# Binding the Exposed Strands of PqqD

The target is coenzyme PQQ synthesis protein D (PqqD) from Paenibacillus.

Target sequence: MYTLNPKMAVENFKSGKLFTDVVTRESFFMEDEIYHIIQPASERYVTIHELYNESYPFEEFEAFIEELLLHGILINDSAPVE

The site spans strands bearing F13, L18, T20 and R25 through M30, the loop residue V22, and a neighboring helix carrying F64, E67 and H71. We begin with a 69-residue minibinder.

Starting binder: NNNGGLIRMTIKENLEFVKSYAISDEERQLADKAIAMVEELDRKGASMEEVLPAIIEAIRAVANSEAQQ

The two are predicted to dock like this:
């Protein structure tokens, strides 16, 4: 289950979103066409299947999700853990 | 497929990026205020809780002026 990191400040700016991580002091810019892929995670926990867009191979999509997890833009909250 | 769509920046670089789009002195002053507060974090131990509102205010001011045009 995935959601946007609630500790990231997200603001609209030009053609994309500006992310500010208050803990690590890192920030990111993501184009809106890319952000649209993960937009469902902005309001609730979702599965990777709920995010998957058939426009590209699932393996490349998984790599993208893993990159977002690496940077802290997405978090994987395994509800059963808690 | 999306690896090139994410640009990593420091907070200061982010604010300089935002400032470059400012069209009014008010927007530039908000960005400069946020930059100064970020620099203060390193010297006096100001918290990100204090700095984040200034960052957001600067981003929104510049973004909203563009959206209204």
């Amino acid at each position: 289950m995935y959601t946007l990191n609630p500790k990231m400040a997200v603001e609209n700016f030009k053609s994309g979103k500006l992310f500010t991580d208050v803990v690590t002091r890192e920030s990111f810019f993501m184009e809106d066409e890319i952000y649209h892929i993960i937009q469902p995670a902005s309001e609730r926990y979702v599965t990777i299947h709920e995010l998957y867009n058939e426009s590209y191979p699932f393996e490349e999509f998984e790599a993208f999700i893993e990159e977002l997890l690496l940077h802290g833009i997405l978090i994987n909250d395994s509800a059963p853990v808690e | 497929n999306n690896n090139g769509g994410l640009i990593r920046m420091t907070i200061k670089e982010n604010l300089e990026f935002v400032k470059s789009y400012a069209i009014s002195d008010e927007e530039r002053q908000l960005a400069d205020k946020a930059i100064a507060m970020v620099e203060e974090l390193d010297r006096k131990g100001a918290s990100m809780e204090e700095v984040l509102p200034a960052i957001i205010e600067a981003i929104r001011a510049v973004a909203n002026s563009e959206a209204q045009q």

Structures and binding changes are computed, not measured, and reflect how a structure prediction model rates each interface. Each design is compared with the parent sequence, the best so far. Substitutions are in the binder, and the residues they touch belong to the target.

## The binder's leading loop, strand and first helix

The first design combines L to N at position 6, R to I at 8, L to V at 52 and A to G at 63. The old residues touch, respectively, F28, M30 and I73; E26 and F28; A9, T20 and V22; and F13. It ranks far worse, and the model cannot place it reliably. Lost hydrophobic contact may be responsible, but no substitution is isolated.

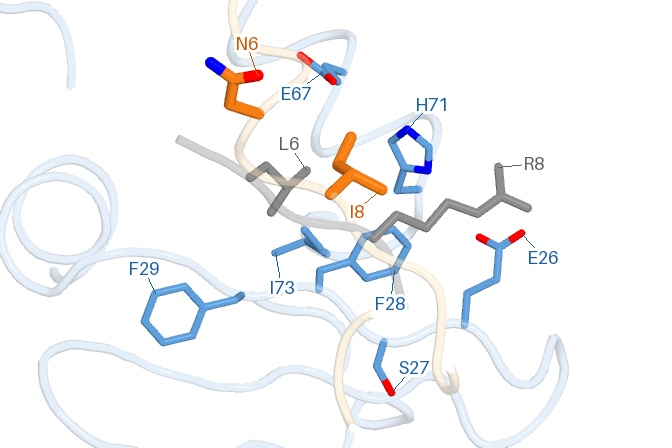
R to I at 8 and L to N at 6 near target E26, F28 and I73, with old side chains gray, new ones orange and target residues blue. Here and below, any dashes link polar atoms that lie close in one sampled model; the text goes by what most predictions agree on, which may be fewer bonds.

Next come L to Y at position 6, I to V at 7, T to R at 10 and L to Y at 41. Binder L6 meets F28, M30 and I73, positions 7 and 10 make backbone hydrogen bonds to F29 and S27, and binder L41 touches R25. The prediction is essentially unchanged. Both bonds survive, and the tyrosine at 6 also reaches E67, L68 and H71, while weaker packing at 7 and 41 may offset this.

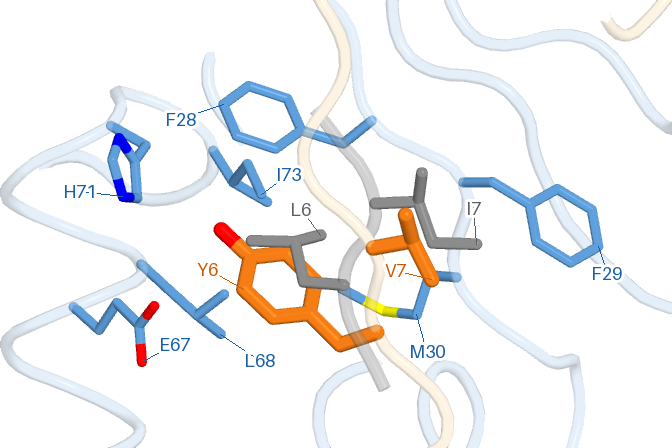
L to Y at 6 and I to V at 7, with target F28, F29 and H71.

V to A at position 18 shortens a side chain resting against F13. This is computed to be strongly unfavorable, and no trustworthy arrangement emerges. The valine probably helps enclose F13 or supports the binder's own fold.

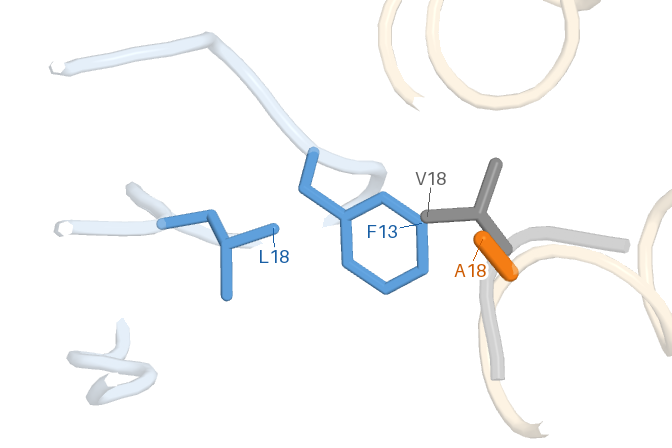
V to A at 18, with target F13 and L18.

Consider R to Y at position 8, I to P at 11, N to D at 14 and L to N at 41. The old residues contact, in order, E26 and F28; T20 and R25; L18 and S27; and R25. The design ranks level with the parent. The E26 salt bridge and several hydrogen bonds to S27 disappear, perhaps balanced by new bonds from position 41 to R25.

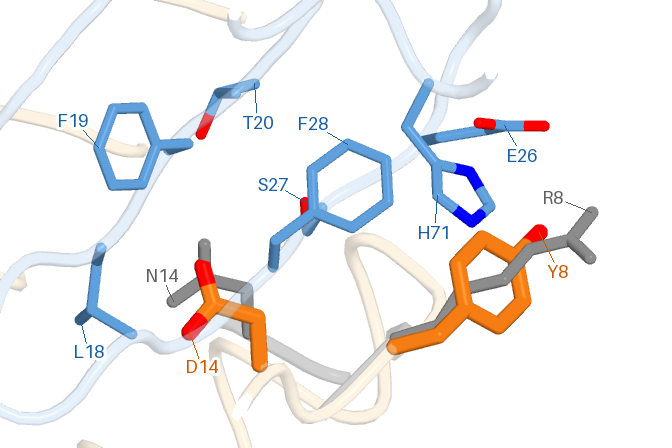
R to Y at 8 and N to D at 14, with target L18, E26, S27 and F28.

R to L at position 8 replaces the residue that pairs with E26 and lies against F28. Predicted binding holds steady. Leucine keeps only the F28 contact, suggesting that the salt bridge contributes little.

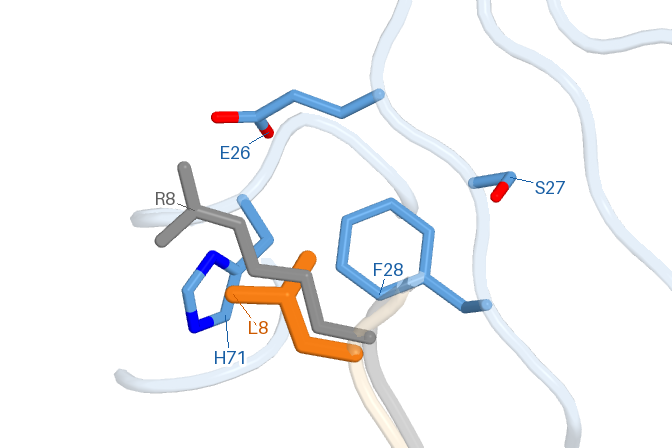
R to L at 8, with target E26 and F28.

## The V22 loop and the helical flank

M to Y at position 48 alters a loop residue touching V22. The result is a better predicted binder and becomes the parent. Tyrosine spans V22 and R25, plausibly because a flat ring suits both a valine and arginine's long side chain.

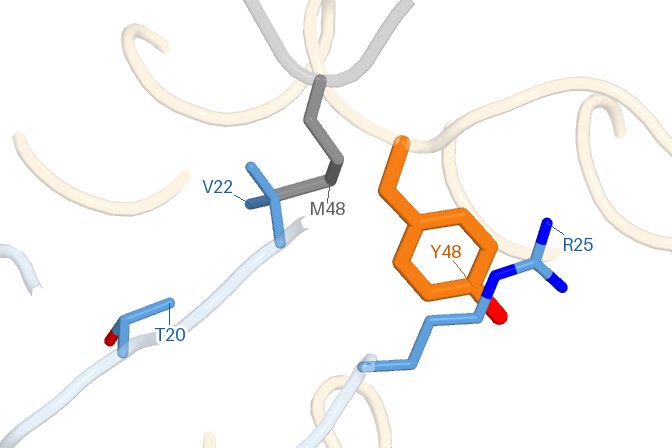
M to Y at 48, with target V22 and R25.

N to E at position 2 changes a residue with no consistent target contact. The ranking hardly moves. Glutamate only grazes I34, so this position seems peripheral.

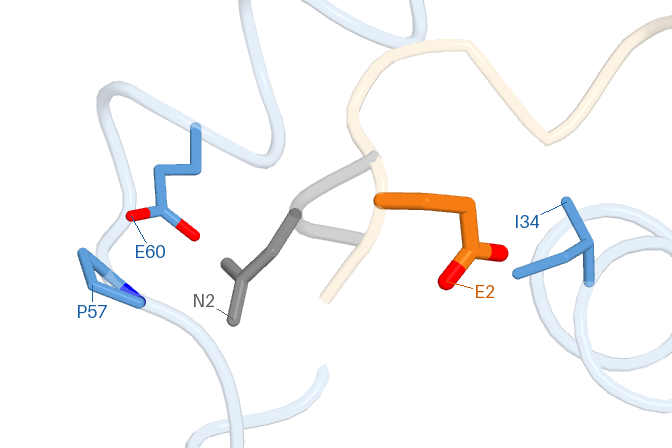
N to E at 2, with target I34, P57 and E60.

Another design makes G to Y at position 5, L to F at 6, A to S at 63 and E to M at 66. The glycine skims F29, M30, E31 and I34; the leucine meets F28, M30, L68 and I73; the alanine touches F13; and the glutamate pairs with K14. It comes out ahead in the prediction, and all four substitutions carry forward. Tyrosine reaches F64, phenylalanine adds E67 and H71, serine hydrogen-bonds to the N12 backbone, and methionine covers F13 and K14. Broader coverage may explain the gain, though credit cannot be divided.

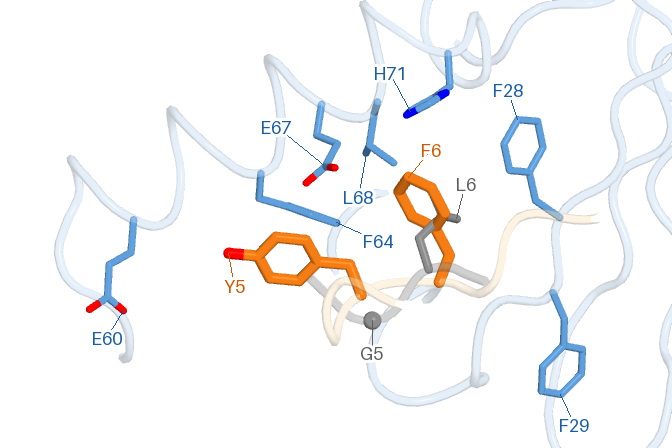
L to F at 6 and G to Y at 5, with target F28, F64, E67 and H71.

Y to M at position 48 removes the ring lying against V22 and R25. This design is predicted to bind more weakly. Methionine reaches both residues, but binder A46 loses its backbone hydrogen bond to R25. The ring may hold this loop in a better position.

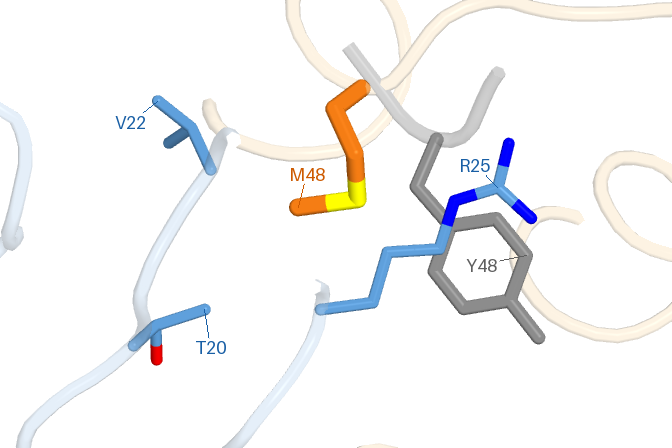
Y to M at 48, with target T20, V22 and R25.

F to A at position 6 trims the residue nestled among F28, M30, E67, L68, H71 and I73. It ranks worse. Alanine reaches only F28 and M30, probably leaving this largely hydrophobic pocket underfilled.

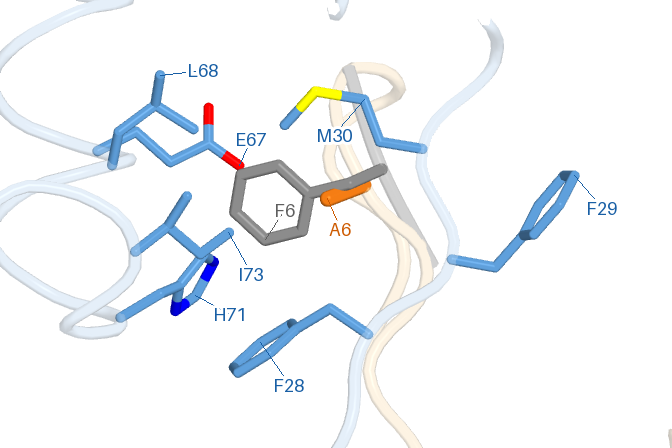
F to A at 6, with target F28, M30, L68 and I73.

## The strand edge and the sheet face

N to S at position 14 changes a residue contacting L18 and S27. The substitution is computed to be favorable and joins the parent sequence. Serine itself only brushes S27, but binder I11 gains a backbone hydrogen bond with R25 and contact with E26. The benefit may therefore be indirect, through a better-seated neighbor.

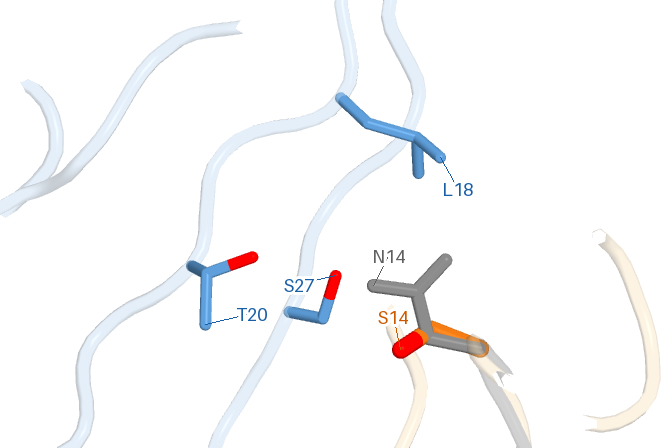
N to S at 14, with target L18, T20 and S27.

Now take I to P at position 7, R to M at 8, I to M at 11 and I to L at 55. Positions 7 and 11 pair backbones with F29 and R25, the arginine contacts E26, F28 and H71, and position 55 touches T20. The design falls far behind in the prediction. Both backbone pairings vanish, as does steady contact at 55. Proline lacks an amide hydrogen and plausibly disrupts the strand, although the other substitutions may contribute.

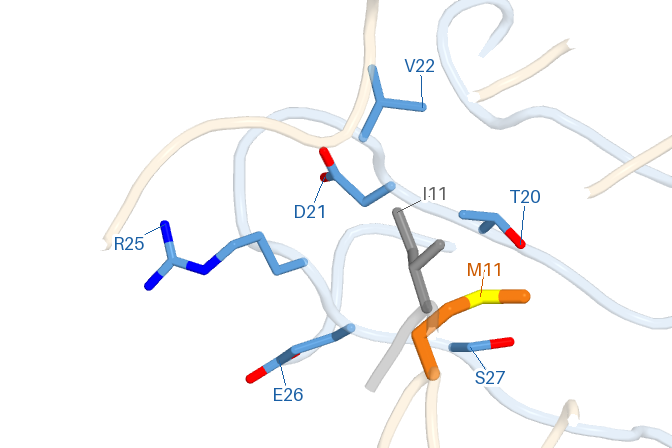
I to M at 11, with target T20, V22, R25 and E26.

F to L at position 6 replaces the ring that reaches from F28 across to E67 and H71. There is no appreciable change in rank. Leucine gives up E67 and H71 but retains F28, M30, L68 and I73. Filling the hydrophobic part apparently suffices, so the earlier four-substitution gain probably did not depend on this ring.

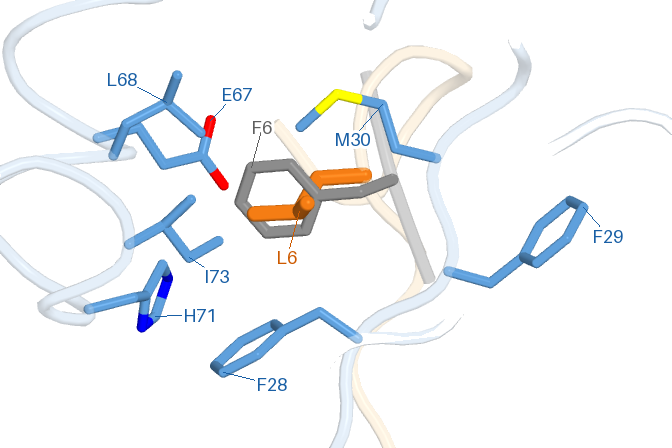
F to L at 6, with target F28, M30, L68 and I73.

I to W at position 59 enlarges a residue set against E11, F13 and L18. This gives a poorer predicted binder. Tryptophan leaves F13 and extends toward F19 and T20, while binder I11 loses T20 and E26. Its bulk seems to disturb the surrounding fit.

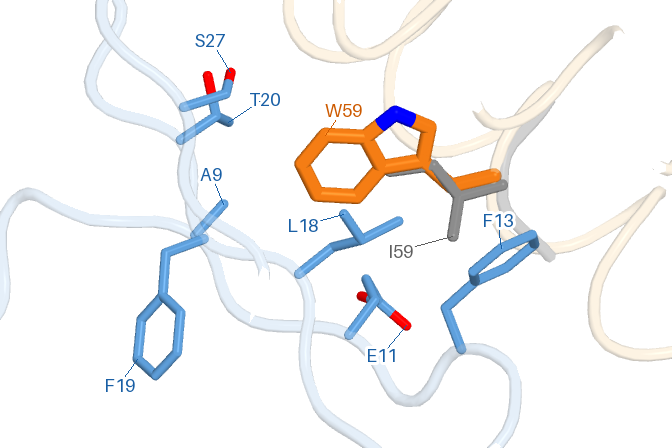
I to W at 59, with target E11, F13, L18 and T20.

A further design carries Y to F at position 5, I to K at 11, Y to D at 48 and E to Y at 49. The old residues touch, respectively, F64; T20, V22, R25 and E26; V22 and R25; and, faintly, V22. It is predicted to bind much more weakly. Phenylalanine keeps F64 and lysine hydrogen-bonds to the D21 and T24 backbones, but positions 48 and 49 make little contact. Uncovering V22 is a plausible cause, though none is isolated.

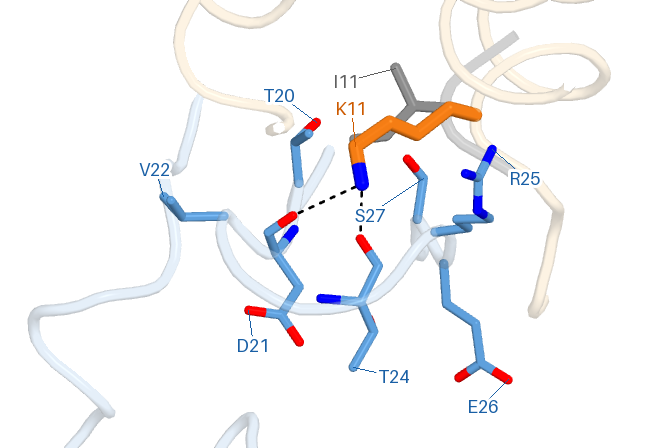
I to K at 11, with target T20, D21, V22 and T24.

S to E at position 47 changes a residue at the fringe of R25. The computed effect is neutral. Despite its opposite charge, glutamate stays only loosely in contact and forms no salt bridge.

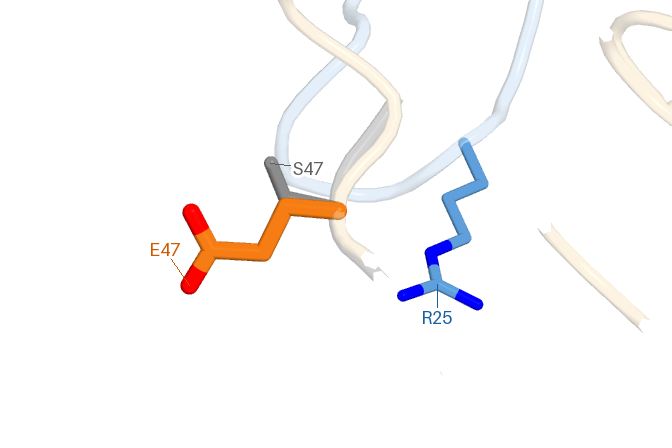
S to E at 47, with target R25.

S to E at position 14 lengthens a side chain that just brushes S27. It ranks alongside the parent. Glutamate contacts L18, T20 and S27 and hydrogen-bonds to T20, perhaps offsetting contacts lost by binder I11 and L52. Small size alone thus does not explain serine's advantage over asparagine.

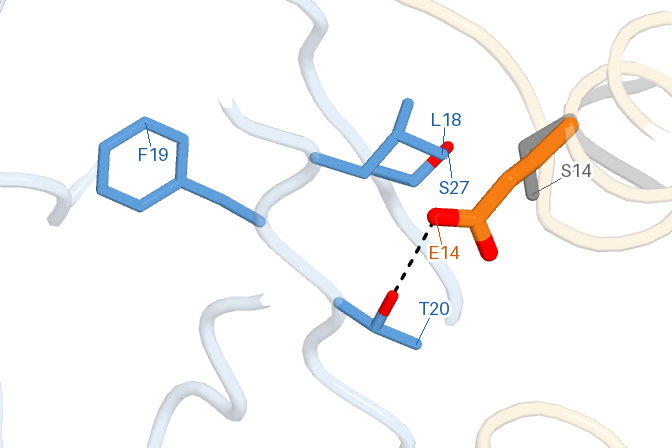
S to E at 14, with target L18, T20 and S27.

The next combination is F to M at position 6, F to I at 17, Y to L at 48 and L to D at 52. The old residues cover, in order, the F28 pocket; F13, L18 and F29; V22 and R25; and A9, T20 and V22. It comes out behind in the prediction. Positions 6 and 48 keep their partners, but 17 retains only F13 and 52 only V22. Thinner packing and a charge on a largely nonpolar surface are likely contributors.

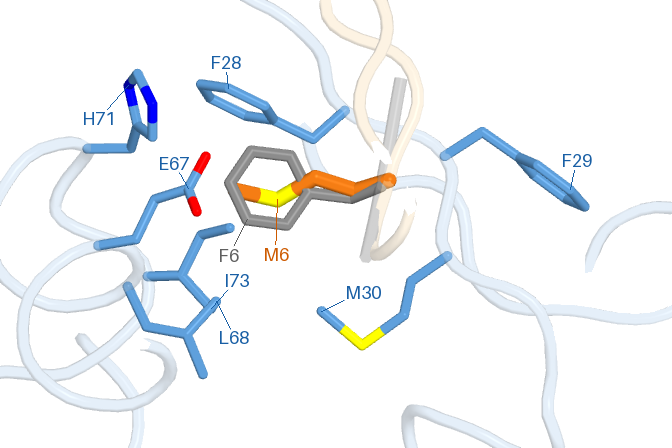
F to M at 6, with target F28, M30, L68 and I73.

I to K at position 59 introduces a charge where isoleucine meets E11, F13 and L18. This is computed to be unfavorable. Lysine hydrogen-bonds to T20 and S27 but leaves E11 and F13. As with tryptophan, losing F13 suggests that a compact hydrophobic residue fits better.

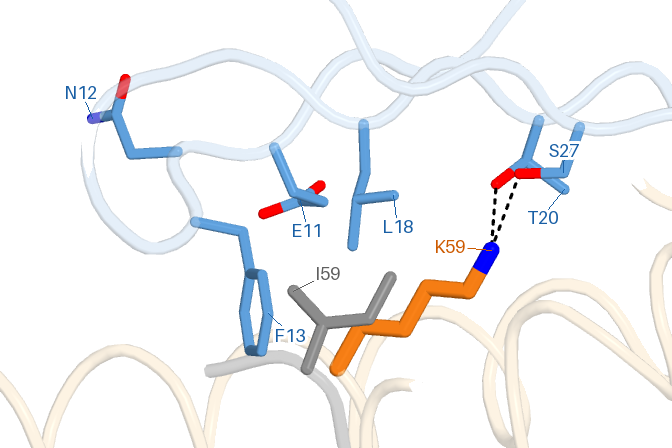
I to K at 59, with target E11, F13, T20 and S27.

## What PqqD asks of a binder

The best design carries Y5, F6, S14, Y48, S63 and M66. It ranks far better than the start, with a confidently predicted interface.

Final binder: NNNGYFIRMTIKESLEFVKSYAISDEERQLADKAIAMVEELDRKGASYEEVLPAIIEAIRAVSNSMAQQ

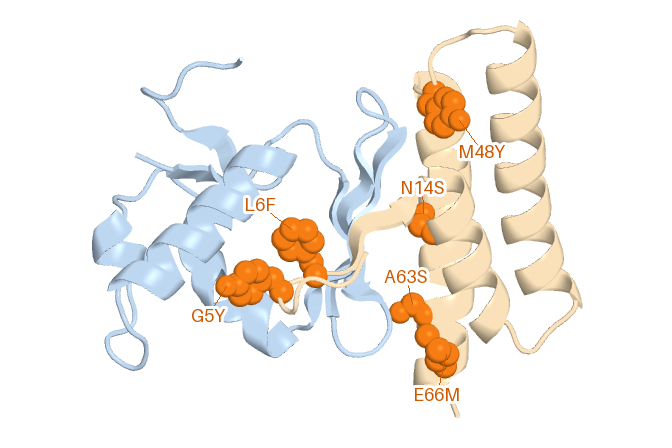
The whole final complex, with the target pale blue, the binder pale orange and side chains that differ from the start as orange spheres.

The predictions favor backbone pairing from binder positions 7, 9 and 11 to target F29, S27 and R25, with hydrophobic packing alongside. Position 6 wants a sizable hydrophobic side chain, such as leucine or phenylalanine, in the target's F28 pocket. Valine at 18 and isoleucine at 59 suit target F13, and tyrosine at 48 suits target V22 and R25. At 14, serine is preferred to asparagine, with glutamate comparable to serine. Y5, S63 and M66 in the binder are supported only as a group, while the charge changes tried singly at 2, 8 and 47 matter little.

The predictions argue against alanine at 6 or 18 and tryptophan or lysine at 59. Less certainly, since they appear only in combinations, proline at 7 and aspartate at 48 or 52 are also best avoided.